# Shaping a nanobody interface against histone deacetylase 6

An isoleucine stands out among its mostly polar neighbours in a surface loop of human histone deacetylase 6. That loop, a nearby helix and the acidic stretch following the helix make up most of the site considered here, and the binder is a nanobody. All structures and binding effects below are predicted by computation; none was measured in a laboratory.

Target sequence: GPTPLPWCPHLVAVCPIPAAGLDVTQPCGDCGTIQENWVCLSCYQVYCGRYINGHMLQHHGNSGHPLVLSYIDLSAWCYYCQAYVHHQALLDVKNIAHQNKFGEDMPHPH

Starting nanobody: QVQLVESGGGLVQAGGSLRLSCAASESISSFVRMGWFRQAPGPEREFVATISVDGGLTYYRNSVKGRFTISRDNAKNTVYLQMNNMKPEDTAVYYCAAYKYIEGSPLGIREYWGQGTQVTVSS

Here is the predicted structure of the unmutated complex.
């Protein structure tokens, strides 16, 4: 896939990681699938991607929250910039998700 | 091949209780998550409850929170759904689901489904 942008103006909307951490197997809050889910980096609600039922896109439309993290490959997407983004501000959340998914730190930080 | 067998369905009066069981053909600790879905006539299959492999992370459909409890018994390779204070709206075929990372491809998730058990709640 394309190289992520090294920065995006919507990074200011990324909120602190919940104290309970992340669960990469958390089901979509609308349809319950565990396939291809994303977590919203503003409110940390979990919804499925556009190739399943598109509930994260619907969440963006309803909330205006810009940035989401894939529980499949840990890429971050900004809906307003229509681009993947990787920045130092995202390292902690990506590492926590990676630890939850694989039980180890990311071997290839993005 | 993973097999999931549901049991415990039946007829219950409104306000009553049932306990569903889902027995797996292999250790349930091999699944990243197991859960229950249901399908009534007409509507799509809907999420009911899920439980993580370590039993610590549960999620419920809002309409069943406080009435239904999902649990697991690793020694019996079984996941349970305790359904209390049942309502006619709970009438459905209940399906057990289990999820596993695909061997050699940890980015993918394989789904396994039982054949379902009928639950009918009379007024």
């Amino acid at each position: 896939g394309p190289t992520p942008l090294p920065w995006c103006p919507h990074l200011v909307a990324v909120c602190p990681i919940p104290a309970a951490g992340l669960d990469v197997t958390q089901p979509c809050g609308d349809c319950g699938t565990i396939q291809e889910n994303w977590v919203c980096l503003s409110c940390y609600q979990v919804y499925c991607g556009r190739y399943i039922n598109g509930h994260m896109l619907q969440h963006h439309g309803n909330s205006g929250h810009p940035l989401v993290l894939s529980y499949i490959d840990l890429s971050a997407w900004c809906y307003y910039c229509q681009a993947y983004v990787h920045h130092q501000a995202l390292l902690d959340v990506k590492n926590i998700a990676h630890q939850n998914k694989f039980g180890e730190d990311m071997p290839h930080p993005h | 091949q993973v097999q999931l067998v549901e049991s415990g369905g039946g007829l219950v009066q409104a306000g009553g209780s049932l306990r569903l069981s889902c027995a797996a053909s292999e250790s349930i600790s091999s699944f990243v998550r197991m859960g229950w879905f249901r399908q009534a006539p007409g509507p799509e299959r809907e999420f009911v409850a899920t439980i993580s492999v370590d039993g610590g992370l549960t999620y419920y459909r809002n309409s069943v929170k406080g009435r239904f409890t999902i649990s697991r018994d690793n020694a019996k390779n079984t996941v349970y759904l305790q359904m209390n204070n049942m309502k006619p709206e709970d009438t459905a075929v209940y399906y057990c689901a289990a999820y596993k990372y695909i061997e050699g491809s940890p980015l993918g998730i394989r789904e396994y489904w039982g054949q379902g058990t009928q639950v009918t709640v009379s007024s």

Numbering runs sequentially along each chain and follows no antibody scheme. In the starting model, the binder's CDR1 and CDR2 loops face the target between D23 and P27, while framework residues F37 and F47 rest against target G32. CDR3 meets target I34 and Q35 and extends to I72, D73, K101 and F102. Each mutant is built on and compared with the baseline, the best design so far.

1. R33S is predicted to bind far worse than the starting design. In CDR1, R33 forms a salt bridge with target D23, hydrogen-bonds to the backbone and side chain of target T25, and touches target I34. With serine, no reliable complex is obtained, probably because a short, neutral side chain supplies neither the reach nor the charge. R33 stays.

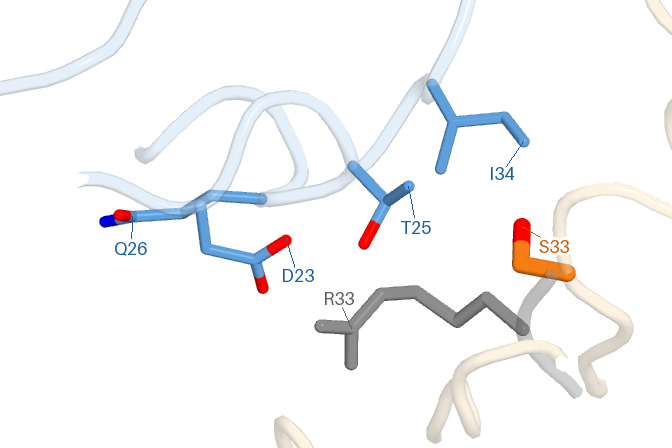
R33S is shown beside target D23, T25, Q26 and I34, with the old side chain in gray, the new one in orange and target residues in blue. Only one of the repeated predictions is pictured each time, with dashes for its possible hydrogen bonds; some don't hold up in repeat predictions, and the text doesn't count them.

2. D54R outperforms the baseline in silico. The CDR2 aspartate has no lasting target contact, whereas arginine lies against target E104 and hydrogen-bonds to its backbone. Elsewhere, binder T50 gains contact with target P27, and the backbone of binder P106 bonds to target K101. Removing a negative charge near an acidic stretch may matter more than the arginine's own contacts. D54R is carried forward.

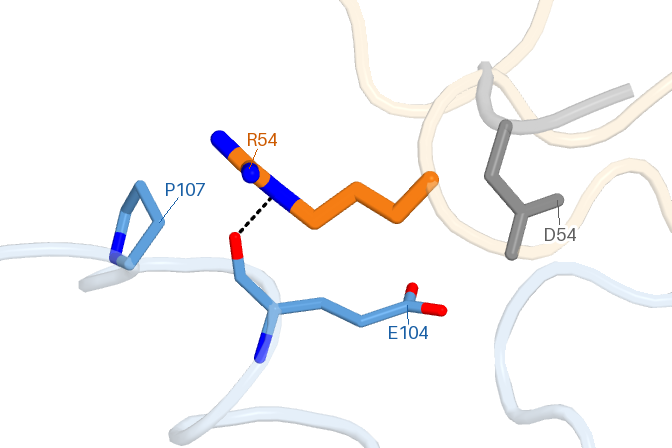
D54R is shown with target E104 and P107.

3. I109A is predicted to be severely damaging. In CDR3, I109 nestles against target I34 while its backbone hydrogen-bonds to target Q35. Alanine could in principle keep that bond, yet the mutant cannot be placed on the target with confidence. This suggests that the larger hydrophobic side chain holds the segment in position, and I109 is retained.

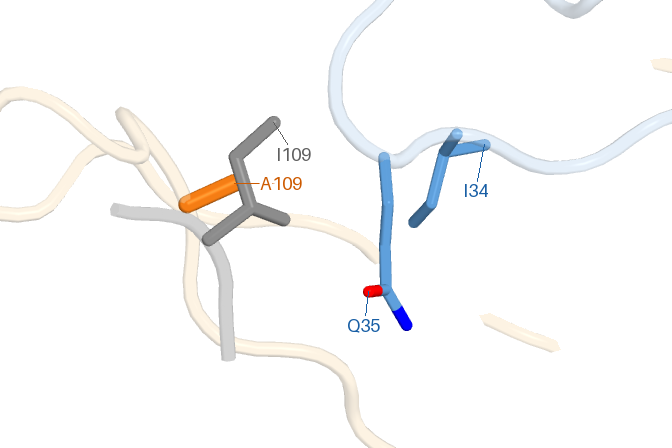
I109A is shown with target I34 and Q35.

4. P106R is predicted to be advantageous. The CDR3 proline touches target F102 and bonds through its backbone to target K101. Arginine preserves both interactions, lies along K101 and adds a hydrogen bond to that residue's backbone. Its length and hydrogen-bond donors plausibly suit the end of this helix, where acidic residues follow. R106 joins the baseline.

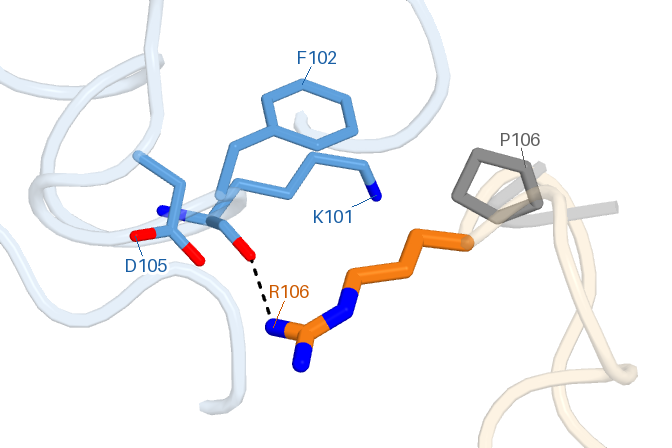
P106R is shown with target K101, F102 and D105.

5. V32I+I102V+L107S+G108L is predicted to bind better. In CDR1, V32 touches target T25, whereas the longer I32 meets target I34, a more hydrophobic partner. In CDR3, S107 replaces leucine's nonpolar contact with target I72 by a hydrogen bond to its backbone. Binder positions 102 and 108 have no persistent contact before or after. Either new interaction could help, but no substitution can be credited alone, and all four are carried forward.

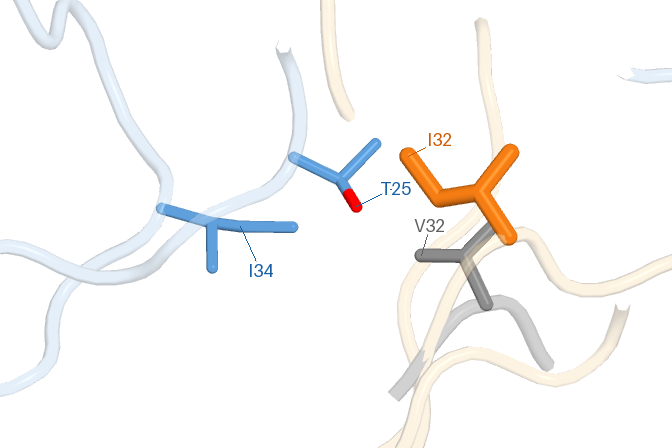
V32I is shown with target T25 and I34.

6. Y99Q greatly underperforms in silico. The CDR3 tyrosine lies against target I34, and with glutamine no dependable binding arrangement emerges. A flexible polar amide is presumably a poor replacement for a broad ring covering a hydrophobic side chain. The baseline keeps Y99.

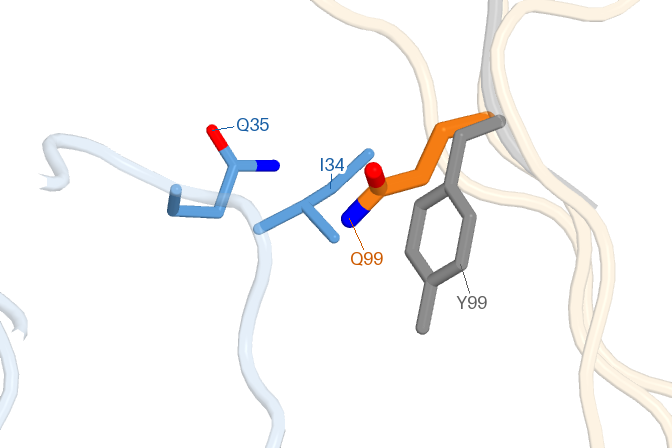
Y99Q is laid onto the earlier design's pose, beside target I34 and Q35.

7. Y59W is predicted to bind much worse. In CDR2, Y59 rests against target Q26 and P27 and hydrogen-bonds to D23 and Q26. Tryptophan maintains the packing but loses the hydrogen bonds. An aromatic ring alone therefore seems insufficient here, with the tyrosine hydroxyl the likely missing feature. Y59 stays.

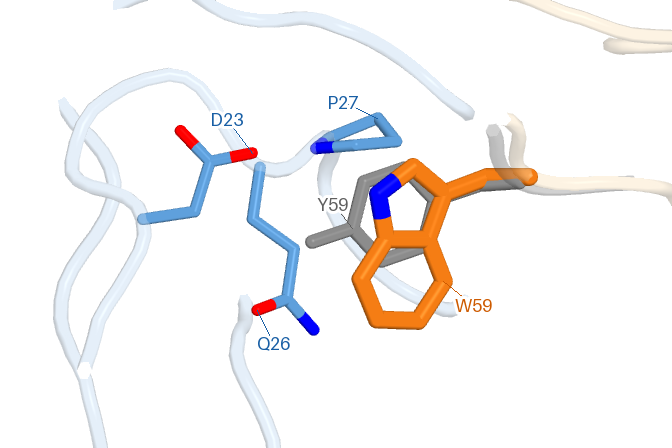
Y59W is shown with target D23, Q26 and P27.

8. R110E is predicted to be tolerated, with essentially no change. Neither side chain at this CDR3 position steadily engages the target, which may explain why even a charge reversal has so little effect. With no gain, the baseline retains R110.

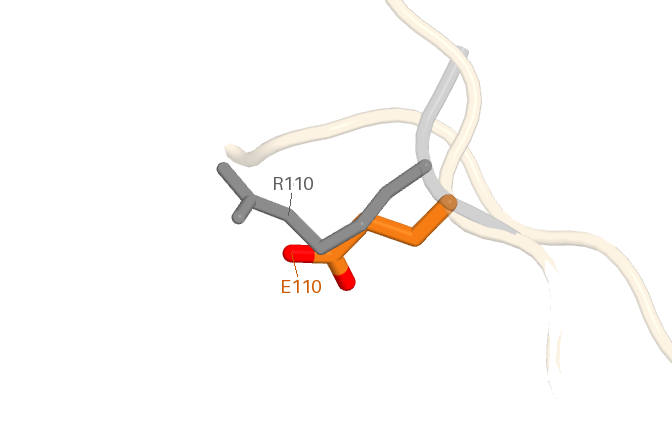
R110E is shown with no target residue close enough to be drawn.

9. R33L+Y59L+S107F+I109Q underperforms by a wide margin in silico. No trustworthy complex is modelled, and the mutant is set aside. The leucines cannot reproduce the polar bonds from binder R33 and Y59 to target D23, phenylalanine lacks the hydroxyl of S107, and glutamine puts a polar group where I109 meets target I34. Any of these could contribute.

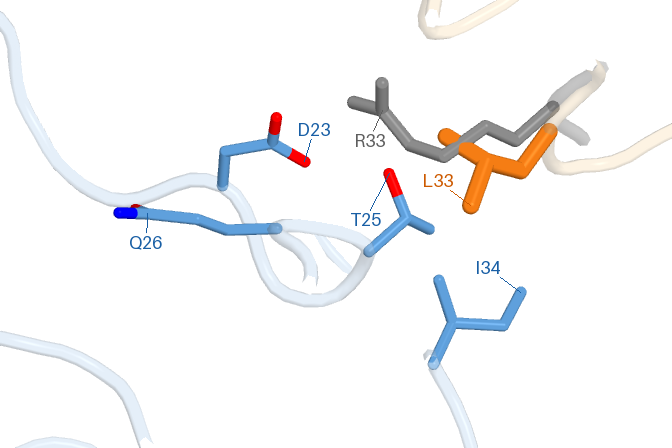
R33L is laid onto the earlier design's pose, beside target D23, T25, Q26 and I34.

10. For I28L+G55N+S107N+I109V, predicted binding is far worse. Binder positions 28 and 55 remain without steady contacts. N107 touches target I72 and bonds to target K101, but gives up serine's bond to the I72 backbone. V109 still meets target I34 and keeps its backbone bond to Q35, though it loses the packing against Q35. The backbone bond from binder R106 to target K101 also disappears. Small disturbances along CDR3 may add up, and none of the substitutions is kept.

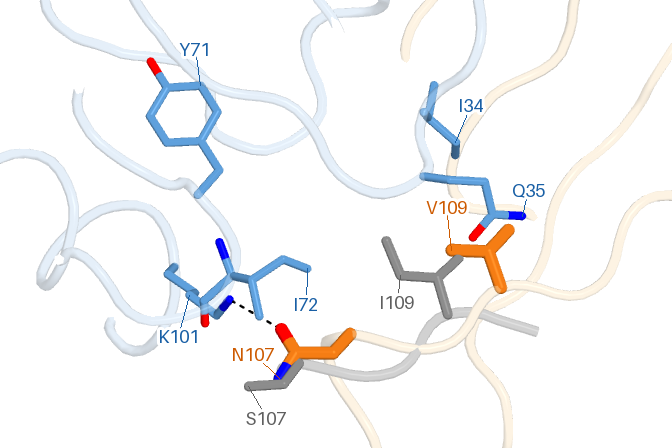
I109V and S107N are shown with target I34, Q35, Y71, I72 and K101.

11. R54S performs about as well as the baseline in silico. Serine loses the arginine's contacts with target E104, so these appear dispensable in this design. The earlier benefit of D54R may thus have come mainly from removing aspartate. R54 remains in the baseline.

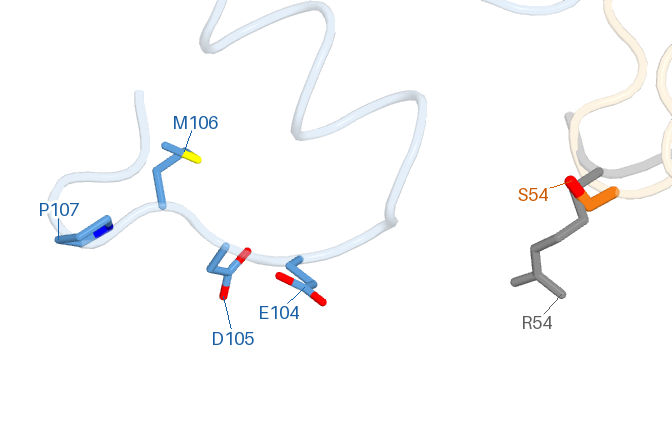
R54S is shown with target E104, D105, M106 and P107.

12. G55V leaves predicted binding about the same. Neither residue makes a sustained target contact, and CDR2 seems able to accommodate a branched side chain here without profiting from it. The substitution is not adopted.

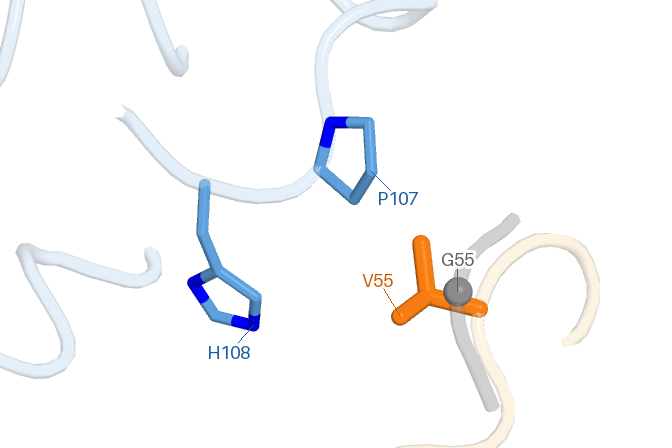
G55V is shown with target P107 and H108.

13. R33P+Y59I+Y99R+E111D is predicted to be highly damaging. It removes the binder groups that bond to target D23, replaces the ring against target I34 with a charged side chain, and shortens E111, the CDR3 residue whose side chain bonds to target Q35. No credible complex results, and the baseline stands. Since positions 33, 59 and 99 are each sensitive alone, the effect of E111D cannot be judged.

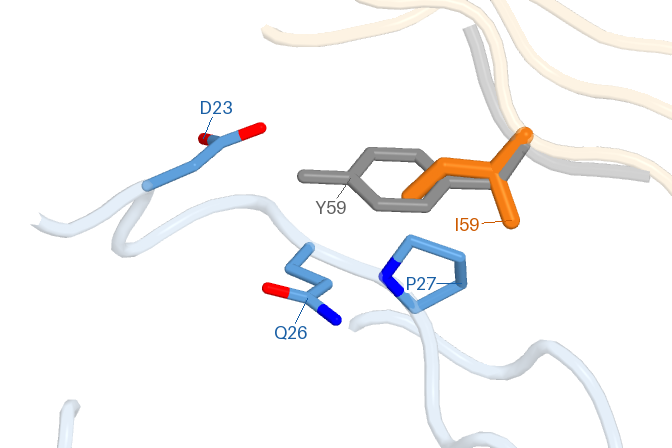
Y59I is laid onto the earlier design's pose, beside target D23, Q26 and P27.

14. I109Y underperforms the baseline in silico. Like isoleucine, tyrosine contacts target I34 and Q35 and keeps the backbone bond to Q35. However, binder I32 loses contact with target I34, while binder S107 gains packing against target I72 and a bond to K101. The bulky ring may shift its neighbours into a less favorable fit. I109 is kept.

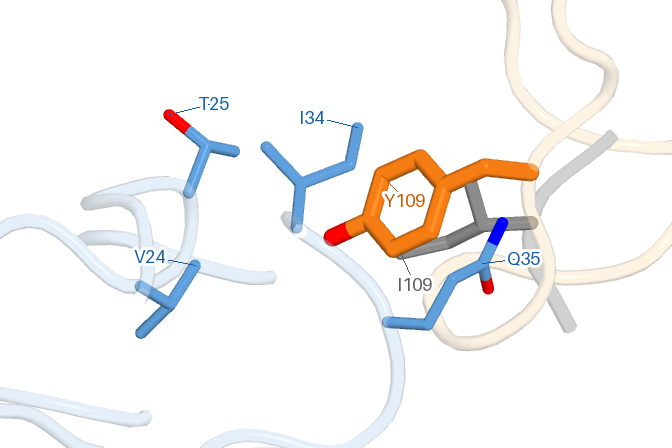
I109Y is shown with target V24, T25, I34 and Q35.

15. With Y99M, the nanobody is predicted to bind far worse. Methionine is hydrophobic, but once it replaces the ring against target I34, the binder's placement becomes uncertain. Taken with Y99Q, this suggests that the position depends on tyrosine's size and flat shape, beyond simple hydrophobicity. Y99 stays.

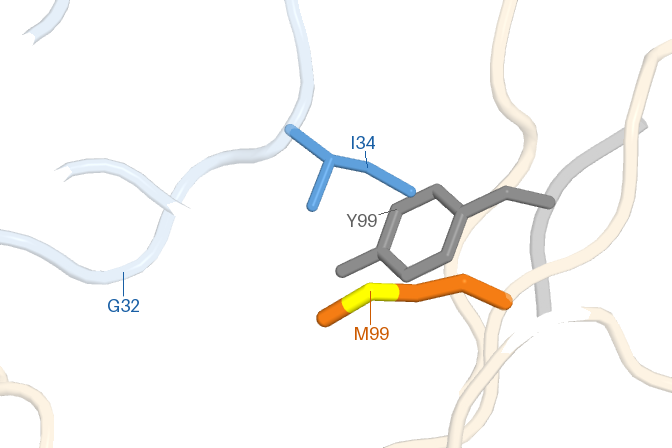
Y99M is shown with target G32 and I34.

16. R54L+L57Q+Y59E+I109A heavily underperforms in silico. In the baseline, binder R54 meets target E104, while L57 and Y59 both contact target D23. The mutant yields no reliable complex and is dropped. Glutamate at position 59 might repel D23, but I109A alone was already severely damaging in an earlier model, so the cost of the CDR2 substitutions is unresolved.

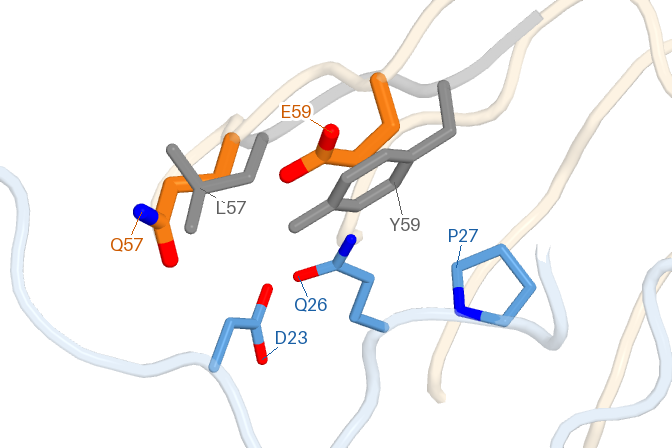
Y59E and L57Q are shown with target D23, Q26 and P27.

17. I109H is predicted to be strongly damaging. Isoleucine's fit against target I34 and Q35 gives way to a model with no well-defined binding mode. Histidine has bulk, but its polar ring probably suits I34 poorly. Together with alanine and tyrosine, it points to a need for both nonpolar character and suitable size. The baseline is unchanged.

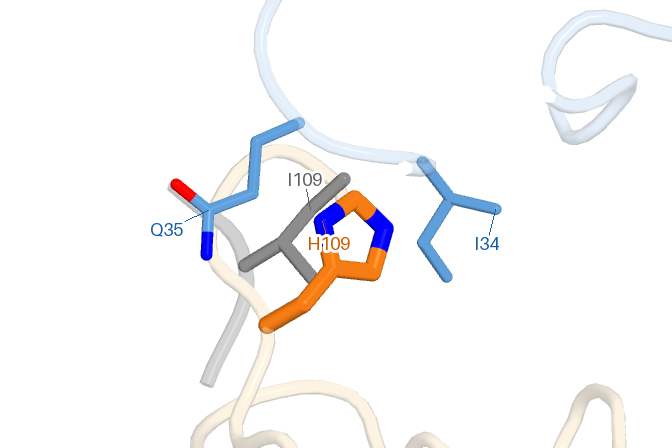
I109H is shown with target I34 and Q35.

18. R54G is predicted to be tolerated, roughly matching the baseline. The contacts with target E104 vanish, as they do with serine. That even glycine suffices supports the inference that avoiding aspartate matters more here than reaching the target. R54 is retained.

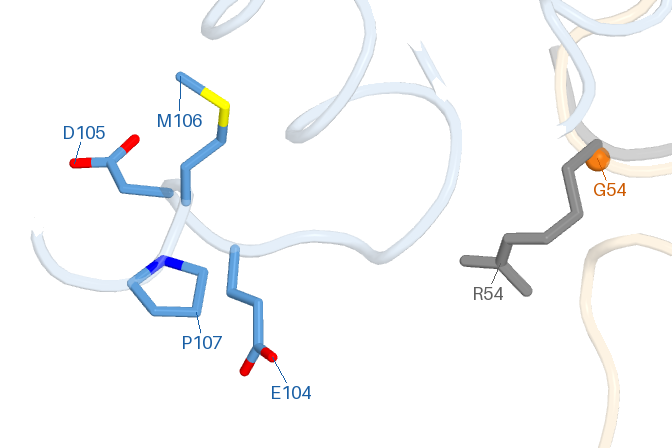
R54G is shown with target E104, D105, M106 and P107.

19. R54S+L57N+S107N+I109V is predicted to bind worse. S54 loses contact with target E104, and N57 only grazes target D23, where leucine rested against it. As in mutant 10, N107 bonds to target K101 instead of the I72 backbone, V109 loses packing against target Q35, and the backbone of binder R106 no longer bonds to K101. R54S is neutral alone, so suspicion falls on the shared CDR3 pair, although L57N may contribute. The contacts do not explain why mutant 10 fares worse still. The baseline stands.

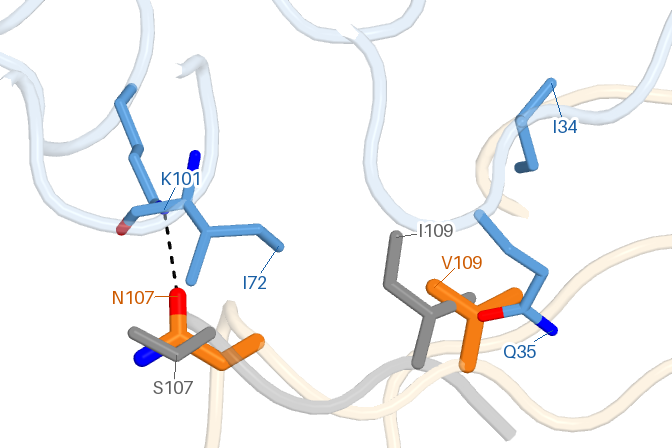
I109V and S107N are shown with target I34, Q35, I72 and K101.

The best design overall is mutant 5, which carries V32I+D54R+I102V+P106R+L107S+G108L relative to the start. It is predicted to bind far better than the starting nanobody, and its interface is modelled with confidence. In this complex, binder R106 also forms a salt bridge with target D105.

Final nanobody: QVQLVESGGGLVQAGGSLRLSCAASESISSFIRMGWFRQAPGPEREFVATISVRGGLTYYRNSVKGRFTISRDNAKNTVYLQMNNMKPEDTAVYYCAAYKYVEGSRSLIREYWGQGTQVTVSS

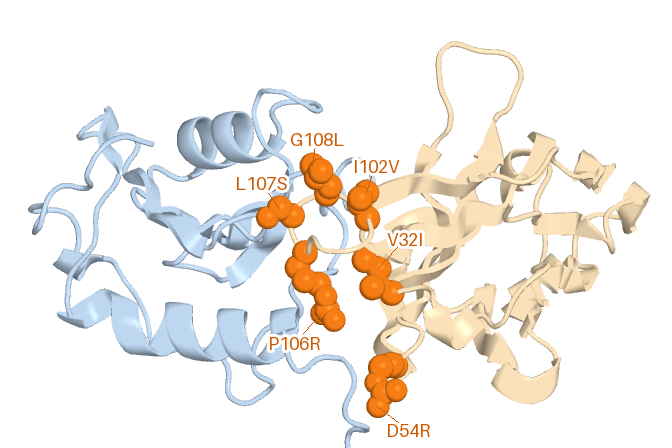
The final complex is shown with the target in pale blue, the binder in pale orange and the side chains that differ from the start as orange spheres.

The predictions favor a binder that combines precise polar bonding around target D23 with close hydrophobic cover of target I34. Binder R33 and Y59 carry the polar part, the arginine reaching target D23 and T25 and the tyrosine bonding to D23 and Q26. Around I34, the models prefer the tyrosine ring at binder position 99 and a branched, nonpolar isoleucine at 109. Binder F37, F47, T50, L57 and E111 supply surrounding contacts whose individual importance is untested.

At the edge of the site, the predictions favor arginine at binder position 106, facing target K101, F102 and D105. Binder position 54 accepts arginine, serine or glycine, while aspartate appears less suitable. Binder I32 and S107 belong to a favorable combination, without separate evidence for either, and positions 55 and 110 tolerate the single substitutions tried. The models argue against shortening R33, exchanging Y59 for tryptophan, replacing Y99 with a flexible chain, pairing S107N with I109V, or making position 109 much smaller, bulkier or more polar.